# Editing a minibinder against Cse2/CasB

The target was the type I-E CRISPR-associated protein Cse2/CasB.

Target sequence: MPVKQETNKQKNYFVVLWQEDDQARLKGWWQALQETPGERAQLRRCETPADVLVQRGFHRISRSFPWWNKQDDDVLALAMVAGVLSHVKSEFPLSFPAQLGQEKDNSGKPVMSELRFQQLLASQNWEELYSSFRRAVHLVGDAANILSIADGIFLWGRDKKNLLNENPRKRFSFMWADAYYGELFKYQKETKS

Starting binder sequence: SSEFRNTEGLTPEEFERILEAFKARFKARRENGELSENQIIDKEIEISEQEEYLRYMQEEAAQ

Here is the predicted structure of the unmutated complex.
Amino acid sequence: MPVKQETNKQKNYFVVLWQEDDQARLKGWWQALQETPGERAQLRRCETPADVLVQRGFHRISRSFPWWNKQDDDVLALAMVAGVLSHVKSEFPLSFPAQLGQEKDNSGKPVMSELRFQQLLASQNWEELYSSFRRAVHLVGDAANILSIADGIFLWGRDKKNLLNENPRKRFSFMWADAYYGELFKYQKETKS
Amino acid sequence: SSEFRNTEGLTPEEFERILEAFKARFKARRENGELSENQIIDKEIEISEQEEYLRYMQEEAAQ
């Protein structure tokens, strides 16, 4: 029996990037970027998603995802993905919001503080989200889940365009908060009375 | 940041001097308590970006 395409834990993490072919295209682009230092250096220097739109690396990824550029997604969502992922140097298996909630160095505190995480959730535009994501990748030491980051960015973009899922549990803010606090409460458990 | 605007025509040596001055100013301001946590993070990110770009410039110049 062939194993079903991502029917287990990975499918539960990916709302937009649920198709295995799209996951492979994104990961392939990111892997190739690690071997093209000029393209990576230029993407990393972009201060906004709009700066990314004219970069060689962006035009390479956009040709891998033509249907995302033509459907419900803003072209700036893909620019966000390219710019943010240029800062990721290695992969990490946990979803990105869960990783941000993990305990930092046995400190009793998360890698990304609750205040910063709430500010990320409250982002009002692509530029604010971009700054928050670049900081988040830095805070985790540049090792992150490529697919989780991209899926979240696409989902945020759809939610912003009023393509909100009727189920609030499938919206960006809930799914990311649920993952983040799920990790945080593993070491910040309430004292039982 | 604006501190690295207008650097596209510089030699690697000129760019490196700008980067080292930026790093020295960052270190001094951080030690004096003049930077917020976000400012520290953002400057650390920028130093990493510009160090990688400098390596690329140096490789291009060596060809």
């Amino acid at each position: 029996m062939p194993v079903k395409q991502e029917t287990n834990k990975q499918k539960n993490y990916f709302v937009v990037l649920w198709q295995e072919d799209d996951q492979a295209r994104l990961k392939g682009w990111w892997q190739a970027l690690q071997e093209t230092p000029g393209e990576r250096a230029q993407l990393r220097r972009c201060e906004t998603p709009a700066d990314v739109l004219v970069q060689r690396g962006f035009h390479r990824i956009s040709r891998s995802f033509p249907w995302w550029n033509k459907q419900d997604d803003d072209v700036l969502a893909l620019a966000m993905v390219a710019g943010v992922l240029s800062h990721v140097k290695s992969e990490f298996p946990l979803s990105f919001p869960a990783q941000l909630g993990q305990e930092k160095d046995n400190s009793g505190k998360p890698v990304m503080s609750e205040l910063r995480f709430q500010q990320l959730l409250a982002s009002q535009n692509w530029e604010e989200l971009y700054s928050s994501f670049r900081r988040a990748v830095h805070l985790v030491g540049d090792a992150a889940n490529i697919l989780s980051i991209a899926d979240g960015i696409f989902l945020w973009g759809r939610d912003k365009k009023n393509l909100l899922n009727e189920n609030p549990r499938k919206r960006f803010s809930f799914m990311w908060a649920d993952a983040y606090y799920g990790e945080l409460f593993k070491y910040q458990k309430e004292t039982k009375s | 940041s604006s501190e690295f605007r207008n650097t596209e025509g510089l030699t690697p040596e000129e760019f490196e001097r700008i980067l080292e001055a930026f790093k020295a100013r960052f270190k001094a301001r951080r030690e004096n308590g003049e930077l917020s946590e976000n400012q520290i993070i953002d400057k650390e990110i920028e130093i990493s970006e510009q160090e990688e770009y400098l390596r690329y410039m140096q490789e291009e110049a060596a060809q």

The structures and binding effects described here, however plausible, were computed and not measured.

## Round 1: E52Y

Binding after E52Y was predicted to be weaker. In the parent, Glu52 on the binder's second helix formed salt bridges with the target's Arg40 and Arg44 and rested against Ala41 and Arg44. Tyrosine gave up the salt bridges but lay against a wider patch of the target, covering Pro37, Arg40, Ala41 and Arg44. The binder's Tyr56 also reached the target's Pro37.

The extra packing apparently did not make up for losing a negative charge between the arginines. The starting design remained the parent.

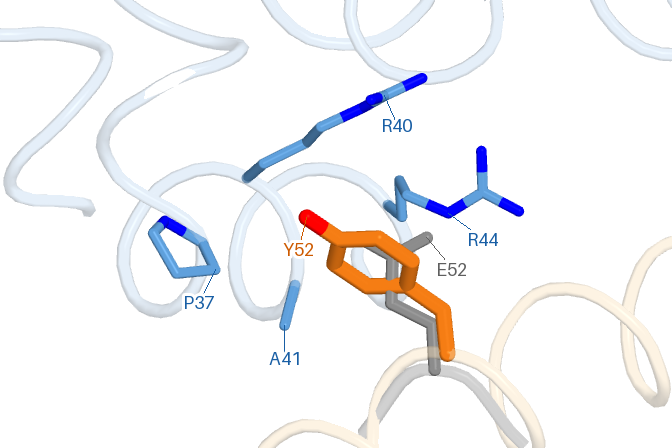
Close-up of E52Y with the target's Pro37, Arg40, Ala41 and Arg44, showing the old side chain in gray, the new one in orange and target residues in blue. These views use one predicted model apiece and draw its polar contacts as dashes; the text goes by what most predictions agree on, which may be fewer bonds.

## Round 2: R5K

Under R5K, the predicted affinity barely moved. Arg5, in the loop near the binder's N-terminus, had formed a salt bridge with Glu47 in a target loop. Lysine kept the positive charge but made no lasting contact with the target. This suggested that the bridge contributed little, as is common for charge pairs between flexible, exposed segments. The edit was not kept.

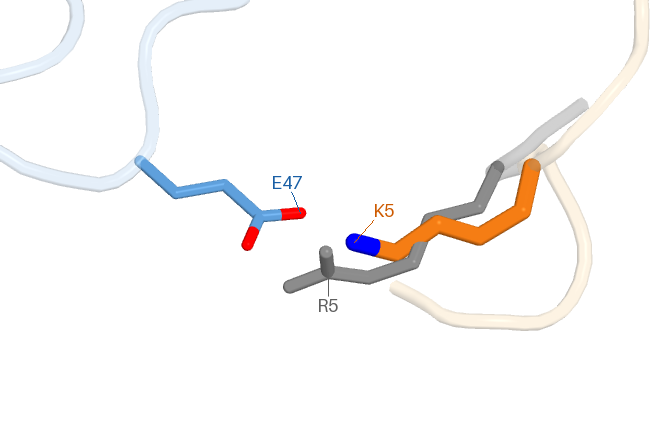
Close-up of R5K with the target's Glu47.

## Round 3: I45L

The modelled effect of I45L on target engagement was negligible. Ile45, on the binder's second helix, packed against the target's Arg134, Arg135 and His138. Although arginine is charged at its tip, its stem can support a hydrophobic side chain, as can the face of a histidine ring.

Leucine, an isomer of isoleucine, touched the same residues and seemed to fill the space about equally well. The binder's Glu49 lost its packing against the target's Arg45, at no evident cost. The parent kept isoleucine.

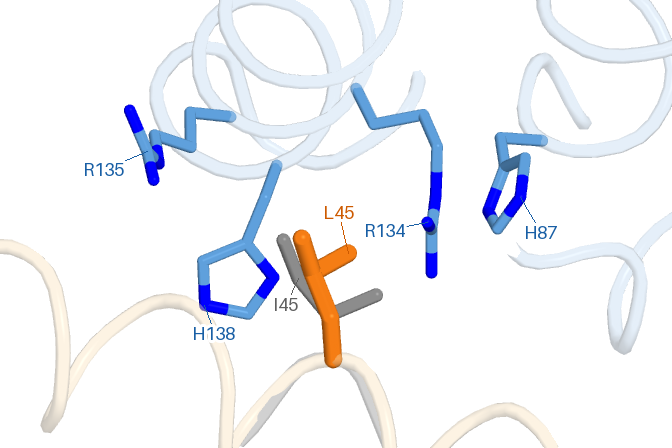
Close-up of I45L with the target's His87, Arg134, Arg135 and His138.

## Round 4: I45D

By prediction, I45D left the binder holding the target far less tightly. With aspartate in place of the isoleucine that had rested on the target's Arg134, Arg135 and His138, the binder had no reliable bound arrangement, so no new contacts could be assigned.

An acid might seem a natural partner for these arginines, but the parent had used them here as a surface to pack on. A short, charged side chain probably covered that surface poorly and was costly to remove from water. The edit was discarded.

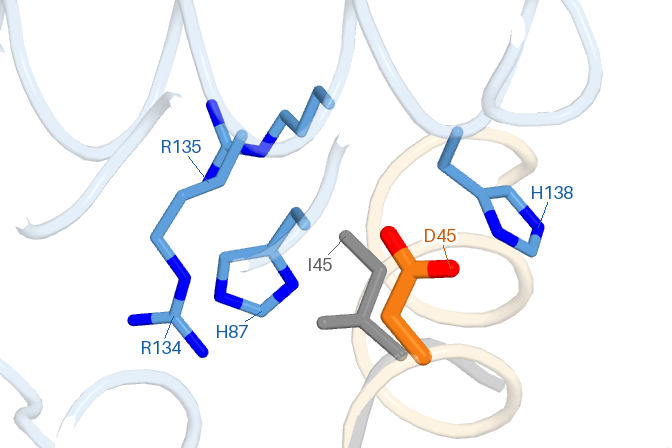
Close-up of I45D, laid onto the parent's pose, with the target's His87, Arg134, Arg135 and His138.

## Round 5: I45M

For I45M, the direction of predicted binding was downward. Methionine packed against the target's Arg134, Arg135 and His138, as isoleucine had, but contacts elsewhere on the helix fell away. The binder's Ile41 lost its packing on the target's His138, Glu49 on Arg45, and Glu52 on Ala41.

The longer, unbranched and more flexible side chain may have seated the helix less snugly than isoleucine or leucine did. Hydrophobic character alone seemed insufficient at this position, and the parent was unchanged.

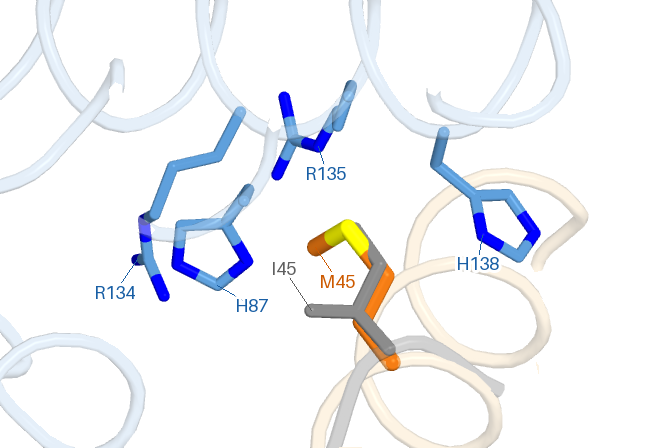
Close-up of I45M with the target's His87, Arg134, Arg135 and His138.

## Round 6: F4Q

The prediction marked F4Q as probably a worse binder. Phe4, in the binder's N-terminal loop, had only grazed the target's Arg45, and glutamine made no persistent contact. On the second helix, the binder's Gln50 lost its hydrogen bond to the target's Arg45, and Glu52 stopped packing against Ala41.

The faint direct contact hardly explained the decline. The aromatic ring may have helped organize the binder around the target's Arg45 in a way that a flexible, polar side chain could not. Phenylalanine stayed.

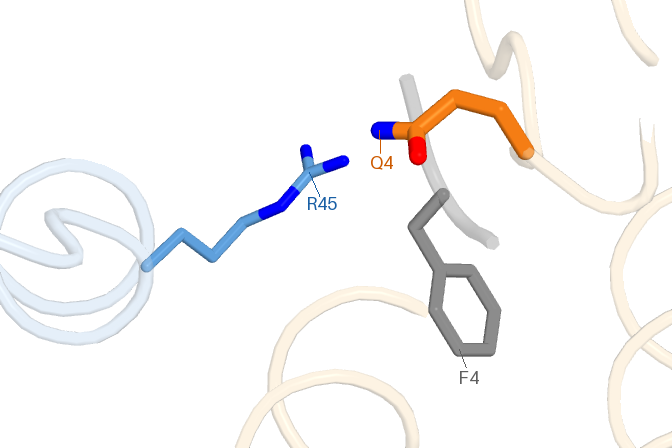
Close-up of F4Q with the target's Arg45.

## Round 7: S48D

Binding after S48D was predicted to be stronger. Ser48, on the binder's second helix, had made a hydrogen bond to the target's Arg44. Aspartate formed salt bridges with Arg44 and with Lys89 in a target loop, though it also came close to the like charge of the target's Asp142.

Attraction to the basic residues presumably outweighed that repulsion. The contrast with I45D was instructive: here aspartate built on an existing polar contact, whereas there it had replaced hydrophobic packing. The S48D design became the parent.

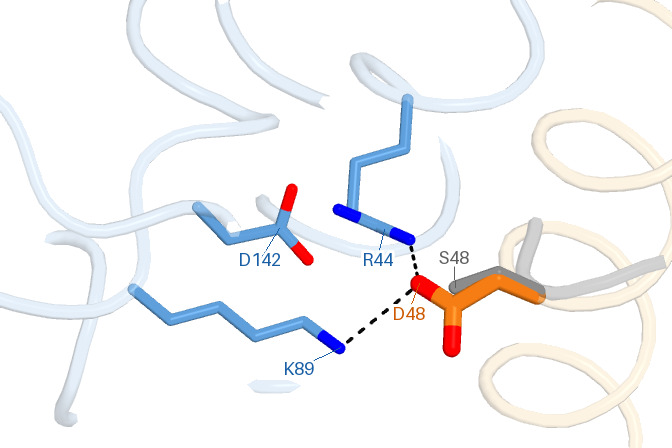
Close-up of S48D with the target's Arg44, Lys89 and Asp142.

## Round 8: I45V

Under I45V, the computed affinity fell below that of the new parent. Valine, one carbon smaller than isoleucine, still touched the target's His138 but no longer packed on Arg134 or Arg135. The binder's Ile41 gained a contact with the target's Arg116, which evidently did not compensate.

Taken together, the variants at binder position 45 suggested a need for a branched hydrophobic side chain large enough to span the patch, with valine falling short. The edit was not carried forward.

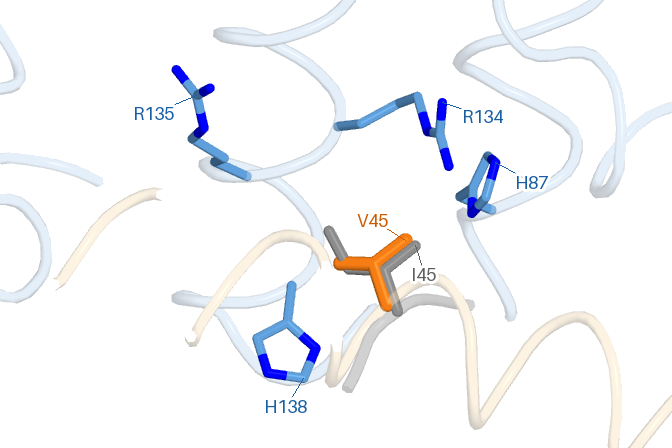
Close-up of I45V with the target's His87, Arg134, Arg135 and His138.

## Round 9: E52W

The modelled effect of E52W on target engagement was a large reduction relative to the parent. Tryptophan lay against the target's Arg40 and Arg44, but glutamate's salt bridges with them were gone, along with its packing on Ala41. The binder's Glu49 and Gln50 also stopped packing against the target's Arg45.

Aromatic rings can stack favorably with arginine, yet neither tyrosine nor tryptophan proved an adequate substitute here. The lost charge was the likely shared cause, and tryptophan's bulk may also have disturbed the neighboring contacts. Glu52 was retained.

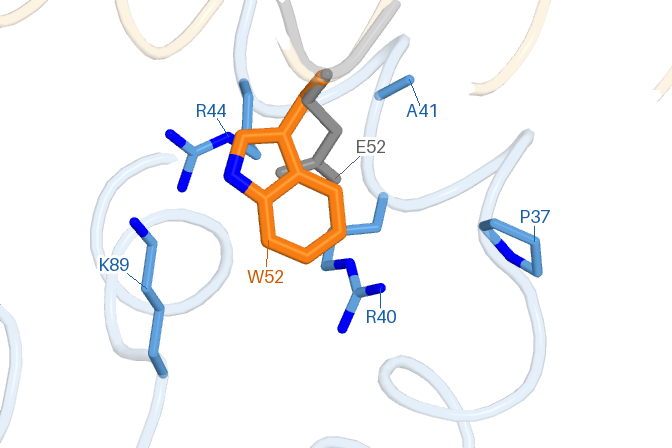
Close-up of E52W with the target's Pro37, Arg40, Ala41, Arg44 and Lys89.

## Round 10: Y56K

Y56K was predicted to leave the binder gripping the target much less tightly. Tyr56, toward the end of the binder's second helix, had packed on the target's Gly38. Because glycine has no side chain, it leaves the helix backbone open for a flat ring to lie against. With lysine, no dependable placement on the target emerged.

Lysine removed the ring and introduced a positive charge facing an arginine-rich helix. Either change could have been responsible, and this edit did not separate them. The parent kept Tyr56.

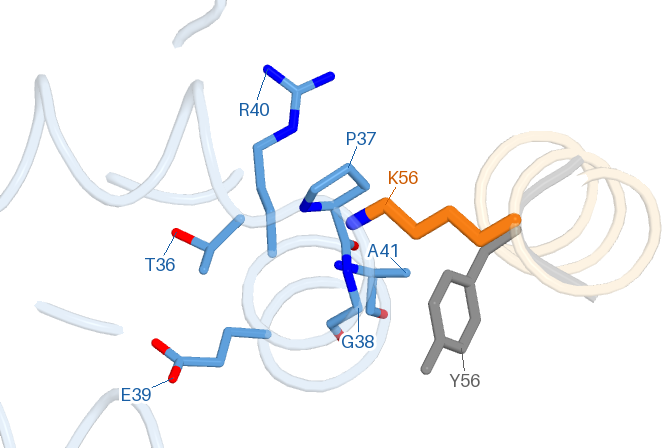
Close-up of Y56K, laid onto the parent's pose, with the target's Thr36, Pro37, Gly38, Glu39, Arg40 and Ala41.

## Round 11: E8D

For E8D, predicted binding showed no clear shift in either direction. Glu8, in the binder's N-terminal loop, had only brushed the target's Arg45, while the shorter aspartate formed a salt bridge with it. As in round 2, a charge pair involving this loop seemed to count for little, perhaps because water competed for the charged groups. The edit was not adopted.

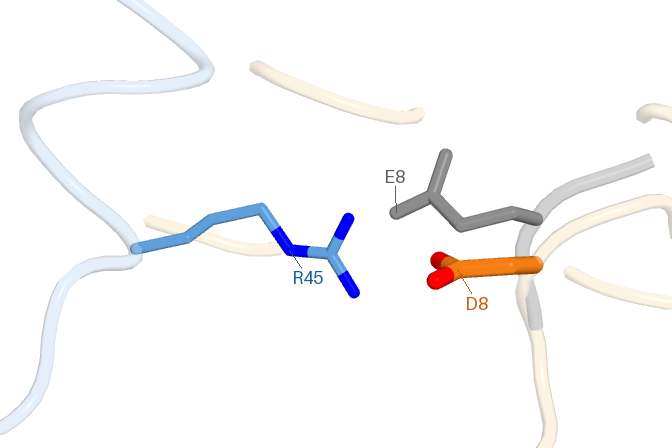
Close-up of E8D with the target's Arg45.

## Round 12: S2A

The prediction marked S2A as probably a neutral change. Neither the parent's Ser2 nor the alanine that replaced it made sustained contact with the target. Removing a hydroxyl from this part of the binder's N-terminal loop therefore had no obvious interaction to disturb. The parent stayed as it was.

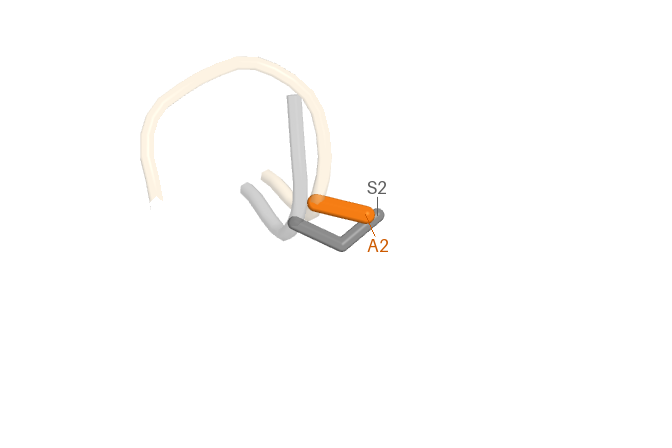
Close-up of S2A, with no target residue near enough to be drawn.

## Round 13: E49T

Binding after E49T was predicted to be stronger than the parent's. Glu49, on the binder's second helix, had packed against the target's Arg44, Arg45 and His87 and formed a salt bridge with Arg134. Threonine kept the packing on Arg44 and Arg45 but lost the His87 contact and the bridge.

The contacts alone did not explain the gain. Possibly a compact, neutral residue fitted more easily, or avoided the cost of partly burying a charge next to the binder's Asp48 and Glu52. The design carrying S48D and E49T became the parent.

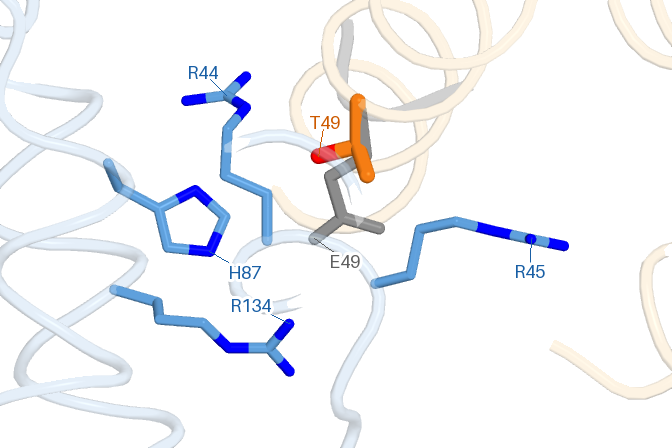
Close-up of E49T with the target's Arg44, Arg45, His87 and Arg134.

## Round 14: E37D

Under E37D, the expected affinity stayed about level. Glu37, early in the binder's second helix, had formed a salt bridge with the target's Arg116. Aspartate, shorter by one methylene, scarcely reached that arginine. The bridge at this edge of the interface thus appeared dispensable, although the retained negative charge may still have offered some attraction. Glutamate was kept.

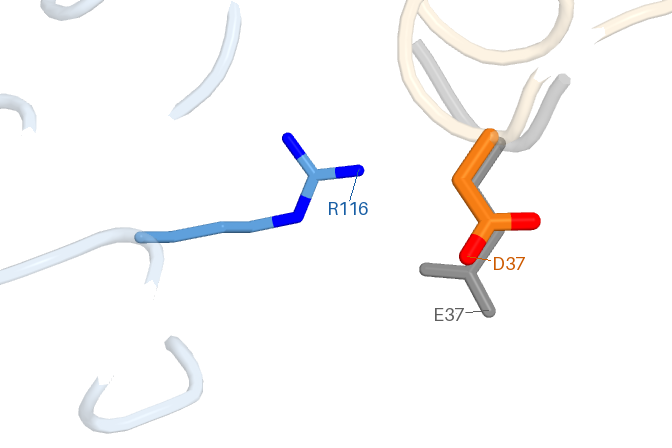
Close-up of E37D with the target's Arg116.

## Round 15: S1T

With S1T, modelled target engagement was comparable to the parent's. The binder's first residue formed a hydrogen bond through its backbone to the target's Glu47, whether it was serine or threonine. A backbone contact would be expected to tolerate an extra methyl group on the side chain. The edit was not kept.

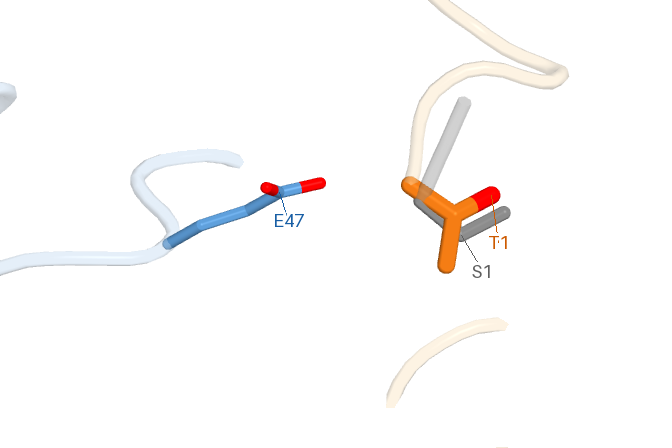
Close-up of S1T with the target's Glu47.

## The final design

The best design overall carried S48D and E49T. It was predicted to bind far better than the starting design, with a confidently modelled interface.

Final binder sequence: SSEFRNTEGLTPEEFERILEAFKARFKARRENGELSENQIIDKEIEIDTQEEYLRYMQEEAAQ

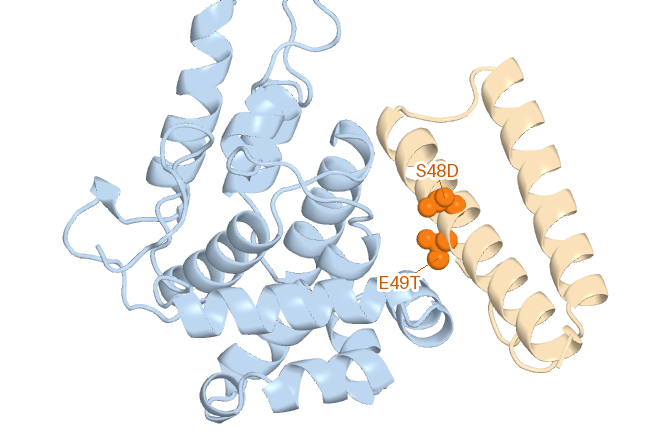
The whole final complex, with the target in pale blue, the binder in pale orange and the side chains that differ from the start as orange spheres.

## What the predictions favored for this target

The target presented an arginine-rich surface, met mainly by the binder's second helix. The predictions favored acids where they could pair with the target's basic groups: Asp48 with Arg44 and Lys89, and Glu52 with Arg40 and Arg44. Between them, at binder position 49, compact, neutral threonine was preferred to glutamate.

Other positions called for packing. Binder position 45 favored isoleucine or leucine against the target's Arg134, Arg135 and His138, and Tyr56 was strongly preferred to lysine over the target's Gly38. The binder's Asn38, Ile41, Asp42 and Glu44 contacted the target's Arg116, Arg135 and His138 region, while Gln50 and Tyr53 met Arg45, but none of these was edited, so their importance remained untested.

Conservative edits at binder positions 1, 2, 5, 8 and 37 made little predicted difference, even when a salt bridge came or went. Phe4 was worth keeping in the N-terminal loop, and in the final model its backbone joined Thr7 and Glu8 in contacting the target's Arg45.

The predictions argued against aromatics at binder position 52, lysine at 56, glutamine at 4, and valine, methionine or especially aspartate at 45. On this positively charged surface, they favored acids at selected polar sites, with well-fitted hydrophobic and aromatic packing preserved around them.